Engineer: The target is electron transfer flavoprotein regulatory factor 1, with this sequence: MANSLRGEVLNLYKNLLYLGREYPKGADYFRSRLKAAFLKNKDVKDPEKIKQLIARGEFVIKELEALYFLRKYRAMKQRYY

The starting design is an antibody Fv: VH: QVQLQESGPGLVKPSETLSLTCTVSGFSIDDDFLHWVRQAPGKGLEWLGVIFLGGFPLYNTPFTSRLTISVDTSKNQFSLKLSSVTAADTAVYYCARQFDADPLHWGQGTLVTVSS VL: EIVLTQSPDFQSVTPKEKVTITCRASQSVSTRLHWYQQKPDQSPKLLIKHATTLQSGIPSRFSGSGSGTDFTLTINSLEAEDAATYYCQQEYNSPLTFGQGTKLEIK

Predicted complex (target, then binder):
Amino acid sequence: MANSLRGEVLNLYKNLLYLGREYPKGADYFRSRLKAAFLKNKDVKDPEKIKQLIARGEFVIKELEALYFLRKYRAMKQRYY
Amino acid sequence: QVQLQESGPGLVKPSETLSLTCTVSGFSIDDDFLHWVRQAPGKGLEWLGVIFLGGFPLYNTPFTSRLTISVDTSKNQFSLKLSSVTAADTAVYYCARQFDADPLHWGQGTLVTVSS
Amino acid sequence: EIVLTQSPDFQSVTPKEKVTITCRASQSVSTRLHWYQQKPDQSPKLLIKHATTLQSGIPSRFSGSGSGTDFTLTINSLEAEDAATYYCQQEYNSPLTFGQGTKLEIK
Repeated sequence: MANSLRGEVLNLYKNLLYLGREYPKGADYFRSRLKAAFLKNKDVKDPEKIKQLIARGEFVIKELEALYFLRKYRAMKQRYY
Repeated sequence: QVQLQESGPGLVKPSETLSLTCTVSGFSIDDDFLHWVRQAPGKGLEWLGVIFLGGFPLYNTPFTSRLTISVDTSKNQFSLKLSSVTAADTAVYYCARQFDADPLHWGQGTLVTVSS
Repeated sequence: EIVLTQSPDFQSVTPKEKVTITCRASQSVSTRLHWYQQKPDQSPKLLIKHATTLQSGIPSRFSGSGSGTDFTLTINSLEAEDAATYYCQQEYNSPLTFGQGTKLEIK
């Protein structure tokens, strides 16, 4: 139980770091905020609360993917005009 | 400029505990991903585990009962302990550091032989 | 656990030839796949990160392609110094896993 949830948390953290490399305000900015948010919750032990935090992180992934799609579209539009 | 160096006994007796330390220079380790990987002679690479954010270990499933990874930020070191070793644990052991989403940065490796 | 299967396991190659090594993942790893070169008694050396990005200091004859489950490392004009064992590695999900290796020898 704890090892599998910790694995999901690690996977989420690393996936967010990877997506944050292209964050508009820069990778350093994104990493600092992500680390702070994760450390704020580092002492949470309740499995259900951990699952809720994972779900919030997965929602952030979807928001970043949508943001990057819009940025890619704008970059393609600029290059062809 | 960033260097990782494994240290510890090169010979360990069966049933005892293998203990290794990785000393890091060139960066502080308290907010990185710190990994251990091993390679048996003539074999492939096997990930053992990671400790991240200075205190959260995750171990590969075969090792969960025997492996401990810990960090000592005052010495800029992190450590591996593997209990109840057998000849199957003979390998070159690598420590590795991962910053952000970058690939692993590897130490030089140290051979540990498990033999009577 | 994500299994990475490399092909071939072994290849003997003439200098200046093109070499292709493949890595197939048991499930998608997106672009979170790296390629390493390992020579005897050395630690793995990073060649390609995130499927396609050439690591600084690596000769341009090395390239990587692919995403999802199918990945390729290409050496466009093999040199004698390229004799080594090559590994792919994914970091999409824990545990981190490596391919079984591809050993290249020079004829």

How does it sit on the target?

Analyst: All structures and binding effects here are computed, with no experiment behind them. Binder residues carry HC for heavy chain or LC for light chain, target residues have no prefix, and numbering is sequential along each chain.

The Fv covers a helical surface rich in positive charge. HC F33, HC F52 and HC L53 lie against a hydrophobic patch that includes L10, Y13, L17 and L39. Around it, HC D31 forms a salt bridge with K35, HC D102 with R21, and LC E91 with K14. The light chain also hydrogen-bonds to N11, N15 and Y18.

Engineer: What does HC A101->L do in CDR-H3?

Analyst: It is predicted to boost binding, and this design becomes the current lead. Alanine touches L17 and Y18, while leucine keeps both and reaches K14 too. Elsewhere, the heavy chain gains contacts with N3 and LC K49 is no longer near the like-charged R21, but the HC D102 salt bridge and a hydrogen bond to Y18 are lost. The larger hydrophobic side chain probably fills the space along the helix better.

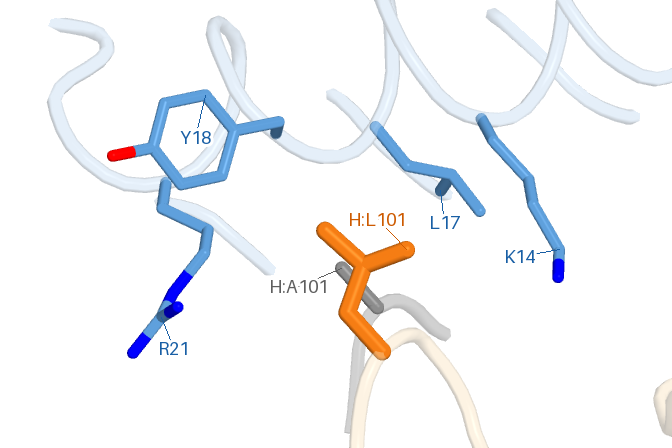
HC A101->L beside K14, L17, Y18 and R21, with the old side chain gray, the new one orange and target residues blue. In every panel, a dashed line is a polar contact in that particular model; the discussion ignores those that don't recur across predictions.

Engineer: And HC L101->Y at the same position?

Analyst: That design is a poorer predicted binder than the current lead. Tyrosine rests on Y18 and R21 but gives up K14 and L17, and added light-chain contacts with N15 and Y18 do not compensate. The rigid ring may be unable to settle against L17 as leucine does.

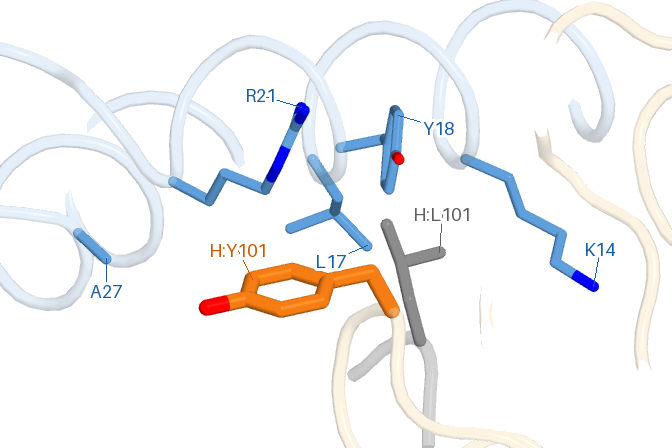
HC L101->Y with target residues K14, L17, Y18 and R21.

Engineer: What about HC L101->D?

Analyst: It is predicted to bind more weakly, so leucine stays. Aspartate forms a salt bridge with R21 at the cost of the packing against K14, L17 and Y18. Covering that nonpolar surface seems to be worth more here than pairing with a nearby charge.

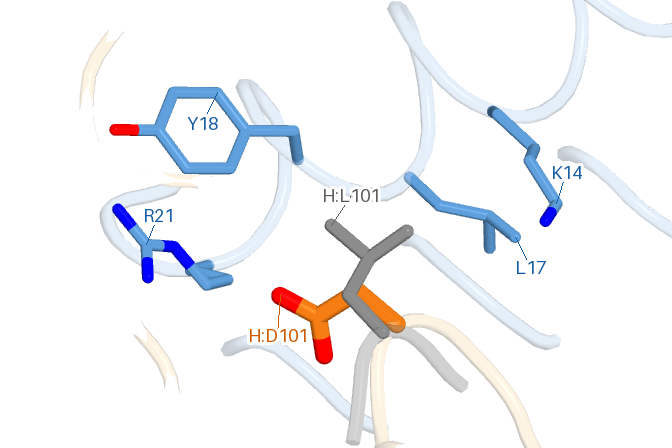
HC L101->D alongside K14, L17, Y18 and R21 of the target.

Engineer: How does LC T53->E fare in CDR-L2?

Analyst: Predicted binding is about the same, and the edit is not kept. Neither threonine nor glutamate makes a lasting contact with the target, so the added charge apparently has no partner within reach.

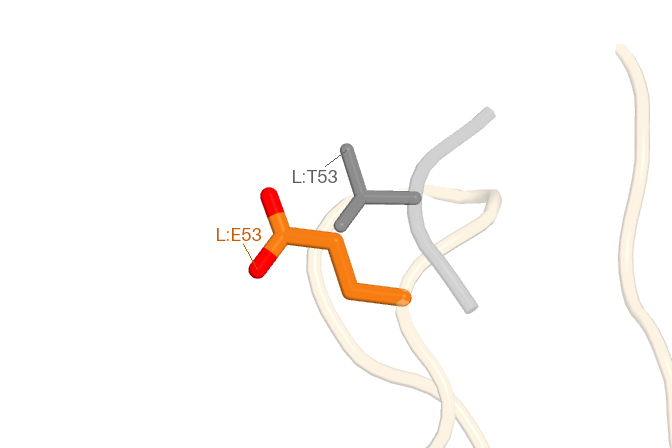
LC T53->E, with no target residue near enough to be drawn.

Engineer: What happens with HC L58->Y and HC Q98->E together?

Analyst: The design is predicted to bind more tightly and becomes the current lead, carrying both edits forward. In CDR-H3, the glutamine only grazes K14, whereas glutamate forms a salt bridge with it. In CDR-H2, tyrosine covers the same residues as leucine: N3, R6, G7 and L10. Nearby, HC F56 shifts from K42 to R6 and V9, and LC R32 gains a hydrogen bond to N15. The new charge pair is a plausible contributor, but neither edit appears alone, so the credit cannot be divided.

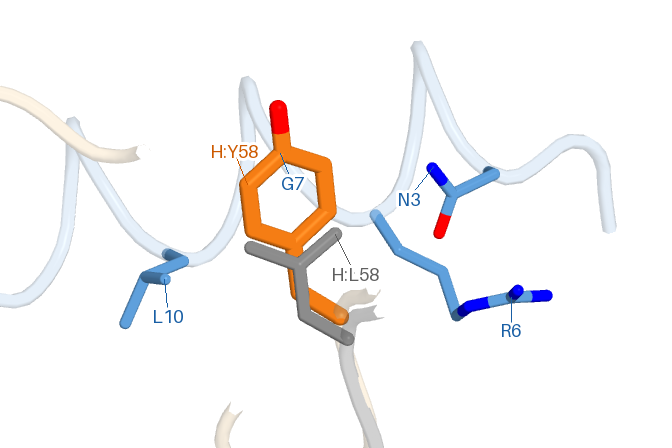
HC L58->Y with target residues N3, R6, G7 and L10.

Engineer: And LC E91->D with LC L96->I, both in CDR-L3?

Analyst: They leave predicted binding essentially unchanged, so the current lead stands. The shorter aspartate keeps the backbone hydrogen bond to K14 but loses the salt bridge, and the bond from LC R32 to N15 goes too. Isoleucine, like leucine, only brushes K14. Perhaps the lost salt bridge matters little because HC E98 still pairs with that lysine.

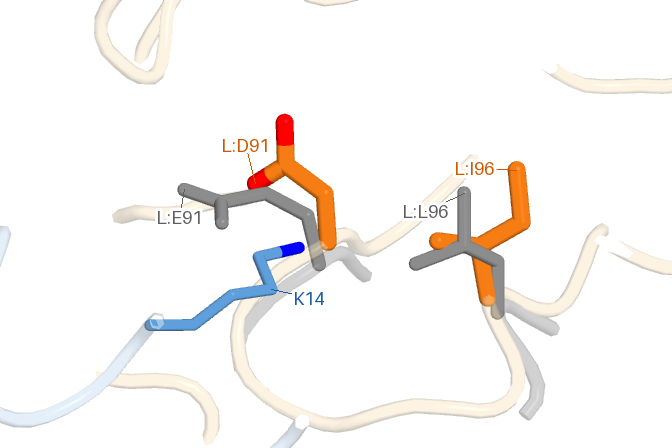
LC E91->D and LC L96->I around the target's K14.

Engineer: What comes of combining HC F56->A and LC S94->R?

Analyst: This is a comparable predicted binder, and neither edit is kept. In CDR-H2, removing the ring trades packing against M1, R6 and V9 for a backbone hydrogen bond to R6. In CDR-L3, arginine retains serine's backbone bond to N11 but loses the contact with L10. Elsewhere, HC L53 leaves Y13 and F38, while HC D100 gains contacts with K14 and R31. Losses and gains may cancel, though the effect of each edit alone is unknown.

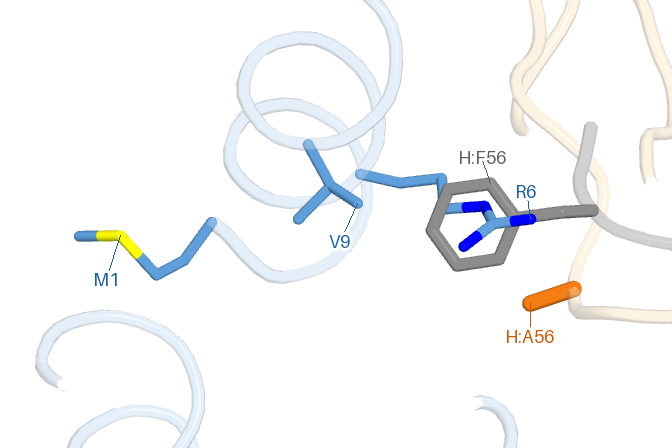
HC F56->A near target residues M1, R6 and V9.

Engineer: What about LC N93->L?

Analyst: It makes no appreciable difference to predicted binding, and asparagine stays. Both side chains lie against N11 from CDR-L3. Leucine picks up no new partner, so its more hydrophobic character seems to offer little beside this polar residue.

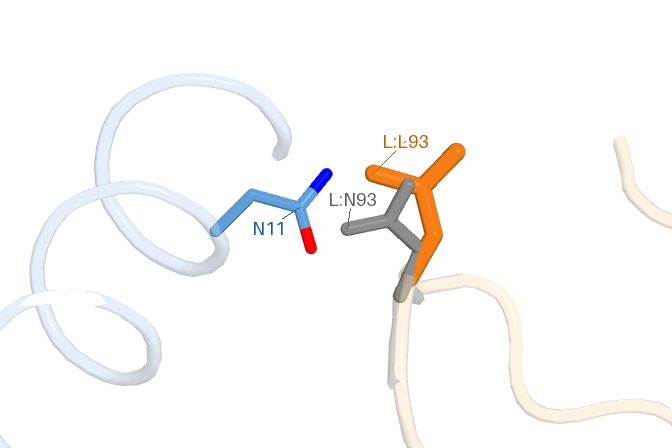
LC N93->L next to the target's N11.

Engineer: How does HC P57->Y turn out in CDR-H2?

Analyst: It gives a better predicted binder, which becomes the current lead. Proline touches R6 and hydrogen-bonds to it through the backbone. Tyrosine also touches R6, with a side-chain hydrogen bond in place of the backbone one. An aromatic ring bearing a hydroxyl suits arginine's flat, charged end, which may explain the gain.

Replacing proline may also let the loop resettle, since HC V50 now meets L10 and HC F56 moves from M1 and R6 to K42. On the other chain, LC H50 gains a hydrogen bond to Y18, while LC S94 leaves L10.

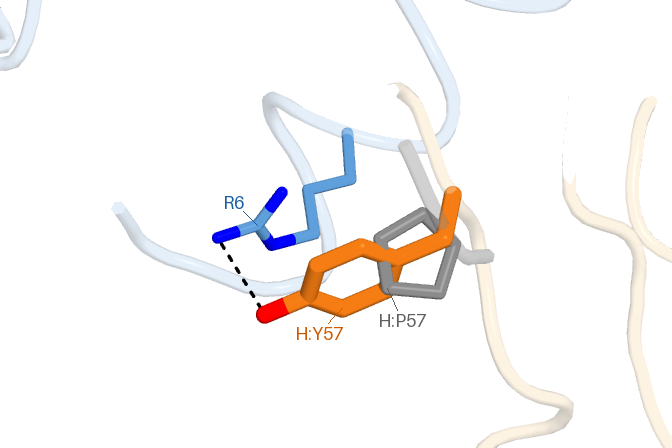
HC P57->Y beside the target's R6.

Engineer: And HC F52->M in the same loop?

Analyst: That edit is predicted to diminish binding, so phenylalanine remains. The ring sits against L10 and Y13, whereas methionine contacts Y13 and F38. HC V50 also loses L10, among other shifts. The likely cost is poorer coverage of L10, which a broad ring can bury more readily than a slim, flexible chain.

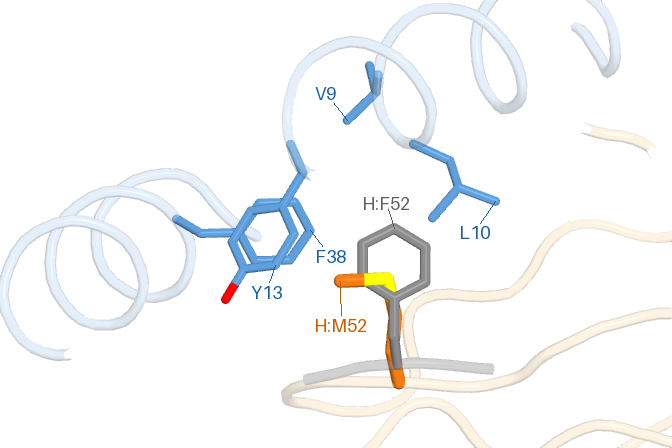
HC F52->M among target residues V9, L10, Y13 and F38.

Engineer: What does HC Y59->L do?

Analyst: Predicted binding holds level, and the current lead is retained. Either residue at this CDR-H2 position hydrogen-bonds to N3 through its backbone, which is probably why the side chain can change with little effect.

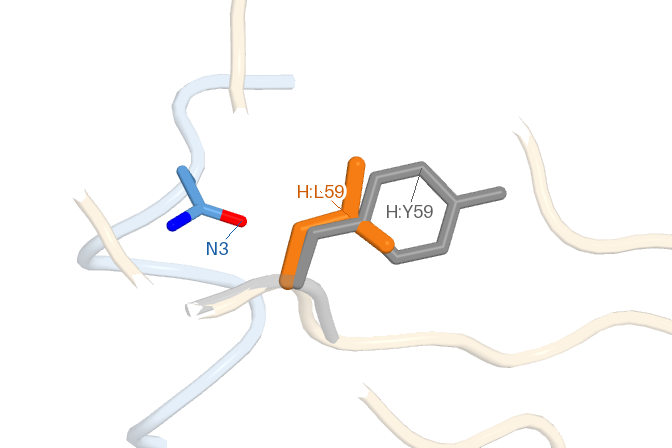
HC Y59->L with the target's N3.

Engineer: What about its neighbour, HC Y58->H?

Analyst: The design is predicted to bind about as tightly as the current lead, which keeps its tyrosine. Histidine still covers N3, R6 and G7 and adds a hydrogen bond to the backbone of N3, but it does not reach L10. HC V50 also leaves L10, while LC S94 gains that contact and loses hydrogen bonds to G7 and N11. It looks like a roughly even exchange.

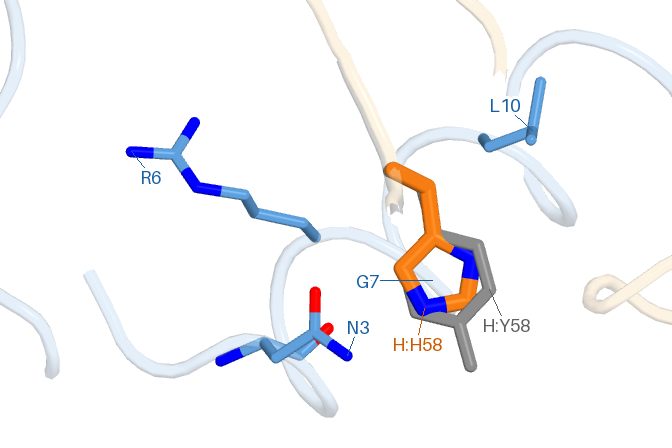
HC Y58->H alongside N3, R6, G7 and L10 of the target.

Engineer: How does HC D31->E fare in CDR-H1?

Analyst: There is little change in predicted binding, so aspartate stays. Both acids form the salt bridge with K35. Lysine's long, flexible side chain can presumably accommodate either length.

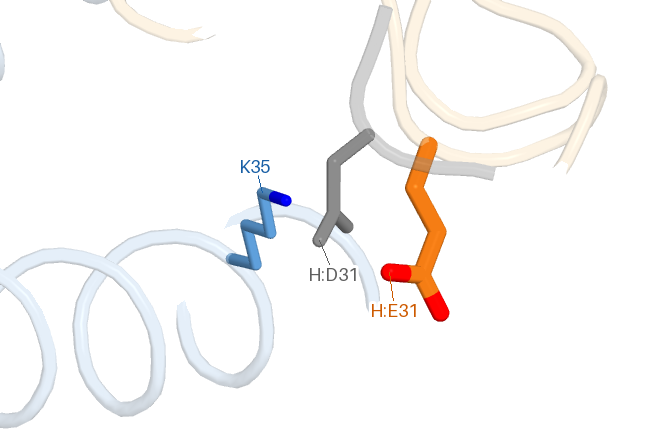
HC D31->E next to the target's K35.

Engineer: And HC F56->W together with HC Y58->W?

Analyst: The pair is predicted to diminish binding and is set aside. HC W56 keeps phenylalanine's contacts with V9, F38 and K42, adds N41, and hydrogen-bonds to the backbone of F38. HC W58 keeps N3, R6 and G7 and bonds to the backbone of N3, but loses L10. LC S94 also loses its bond to G7.

The contacts do not readily explain this result, because HC Y58->H has those same losses without a predicted penalty. Two bulky rings might crowd CDR-H2, but neither edit can be blamed individually.

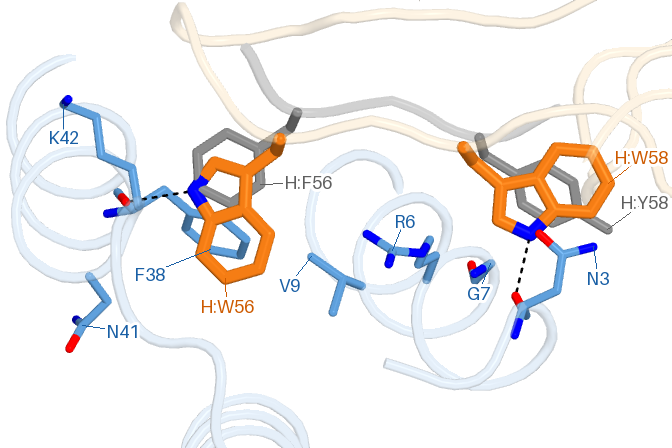
HC F56->W and HC Y58->W with target residues N3, R6, G7, V9, F38, N41 and K42.

Engineer: What happens with HC G55->V?

Analyst: It is a similar predicted binder, and the edit is not carried forward. Glycine has no stable target contact, while valine reaches K42 in a target loop. Contact with V9 passes from HC F56 to HC F52. Touching a flexible lysine probably adds too little to matter.

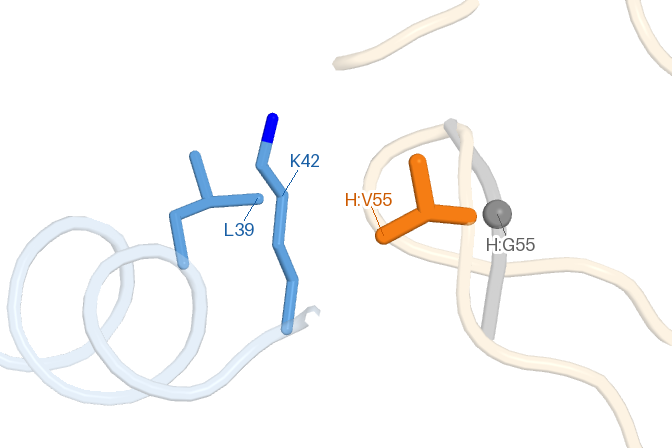
HC G55->V near target residues L39 and K42.

Engineer: Which design is best overall?

Analyst: The one with HC P57->Y, HC L58->Y, HC Q98->E and HC A101->L, and an unchanged light chain. It is predicted to bind far more tightly than the start, and its interface is modelled with confidence.

Its sequence is: VH: QVQLQESGPGLVKPSETLSLTCTVSGFSIDDDFLHWVRQAPGKGLEWLGVIFLGGFYYYNTPFTSRLTISVDTSKNQFSLKLSSVTAADTAVYYCAREFDLDPLHWGQGTLVTVSS VL: EIVLTQSPDFQSVTPKEKVTITCRASQSVSTRLHWYQQKPDQSPKLLIKHATTLQSGIPSRFSGSGSGTDFTLTINSLEAEDAATYYCQQEYNSPLTFGQGTKLEIK

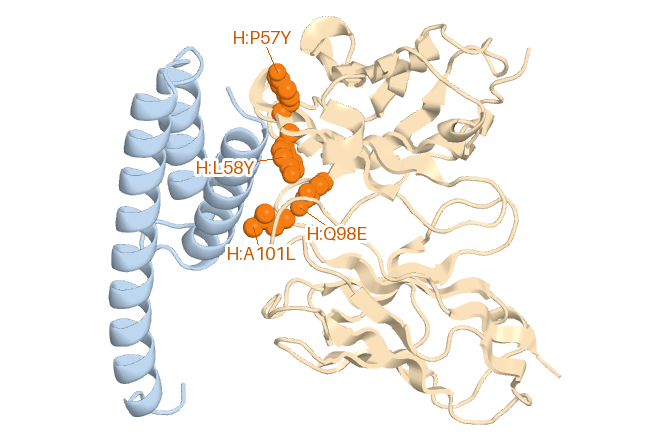
The whole final complex, with the target pale blue, the binder pale orange and side chains that differ from the start as orange spheres.

Engineer: So what does this target want from a binder?

Analyst: The predictions favor a well-fitted hydrophobic centre with partners for the surrounding basic residues. HC F33, HC V50, HC F52 and HC L53 cover the patch around L10 and Y13, with phenylalanine preferred to methionine at HC 52. Against L17 and Y18, HC 101 does best with a medium-sized aliphatic side chain, leucine outranking alanine, tyrosine and aspartate. Tyrosine at HC 57 suits R6, and tyrosine at HC 58 is favored jointly with a glutamate at HC 98 facing K14. Either acid at HC 31 serves K35, HC D100 pairs with R31, and polar light-chain residues hydrogen-bond to N11, N15 and Y18.

The predictions argue against trading the packing at HC 101 for a salt bridge, or placing tryptophans at HC 56 and HC 58 together. They show little benefit from a charge with no partner, or from swapping a side chain where the backbone makes the contact.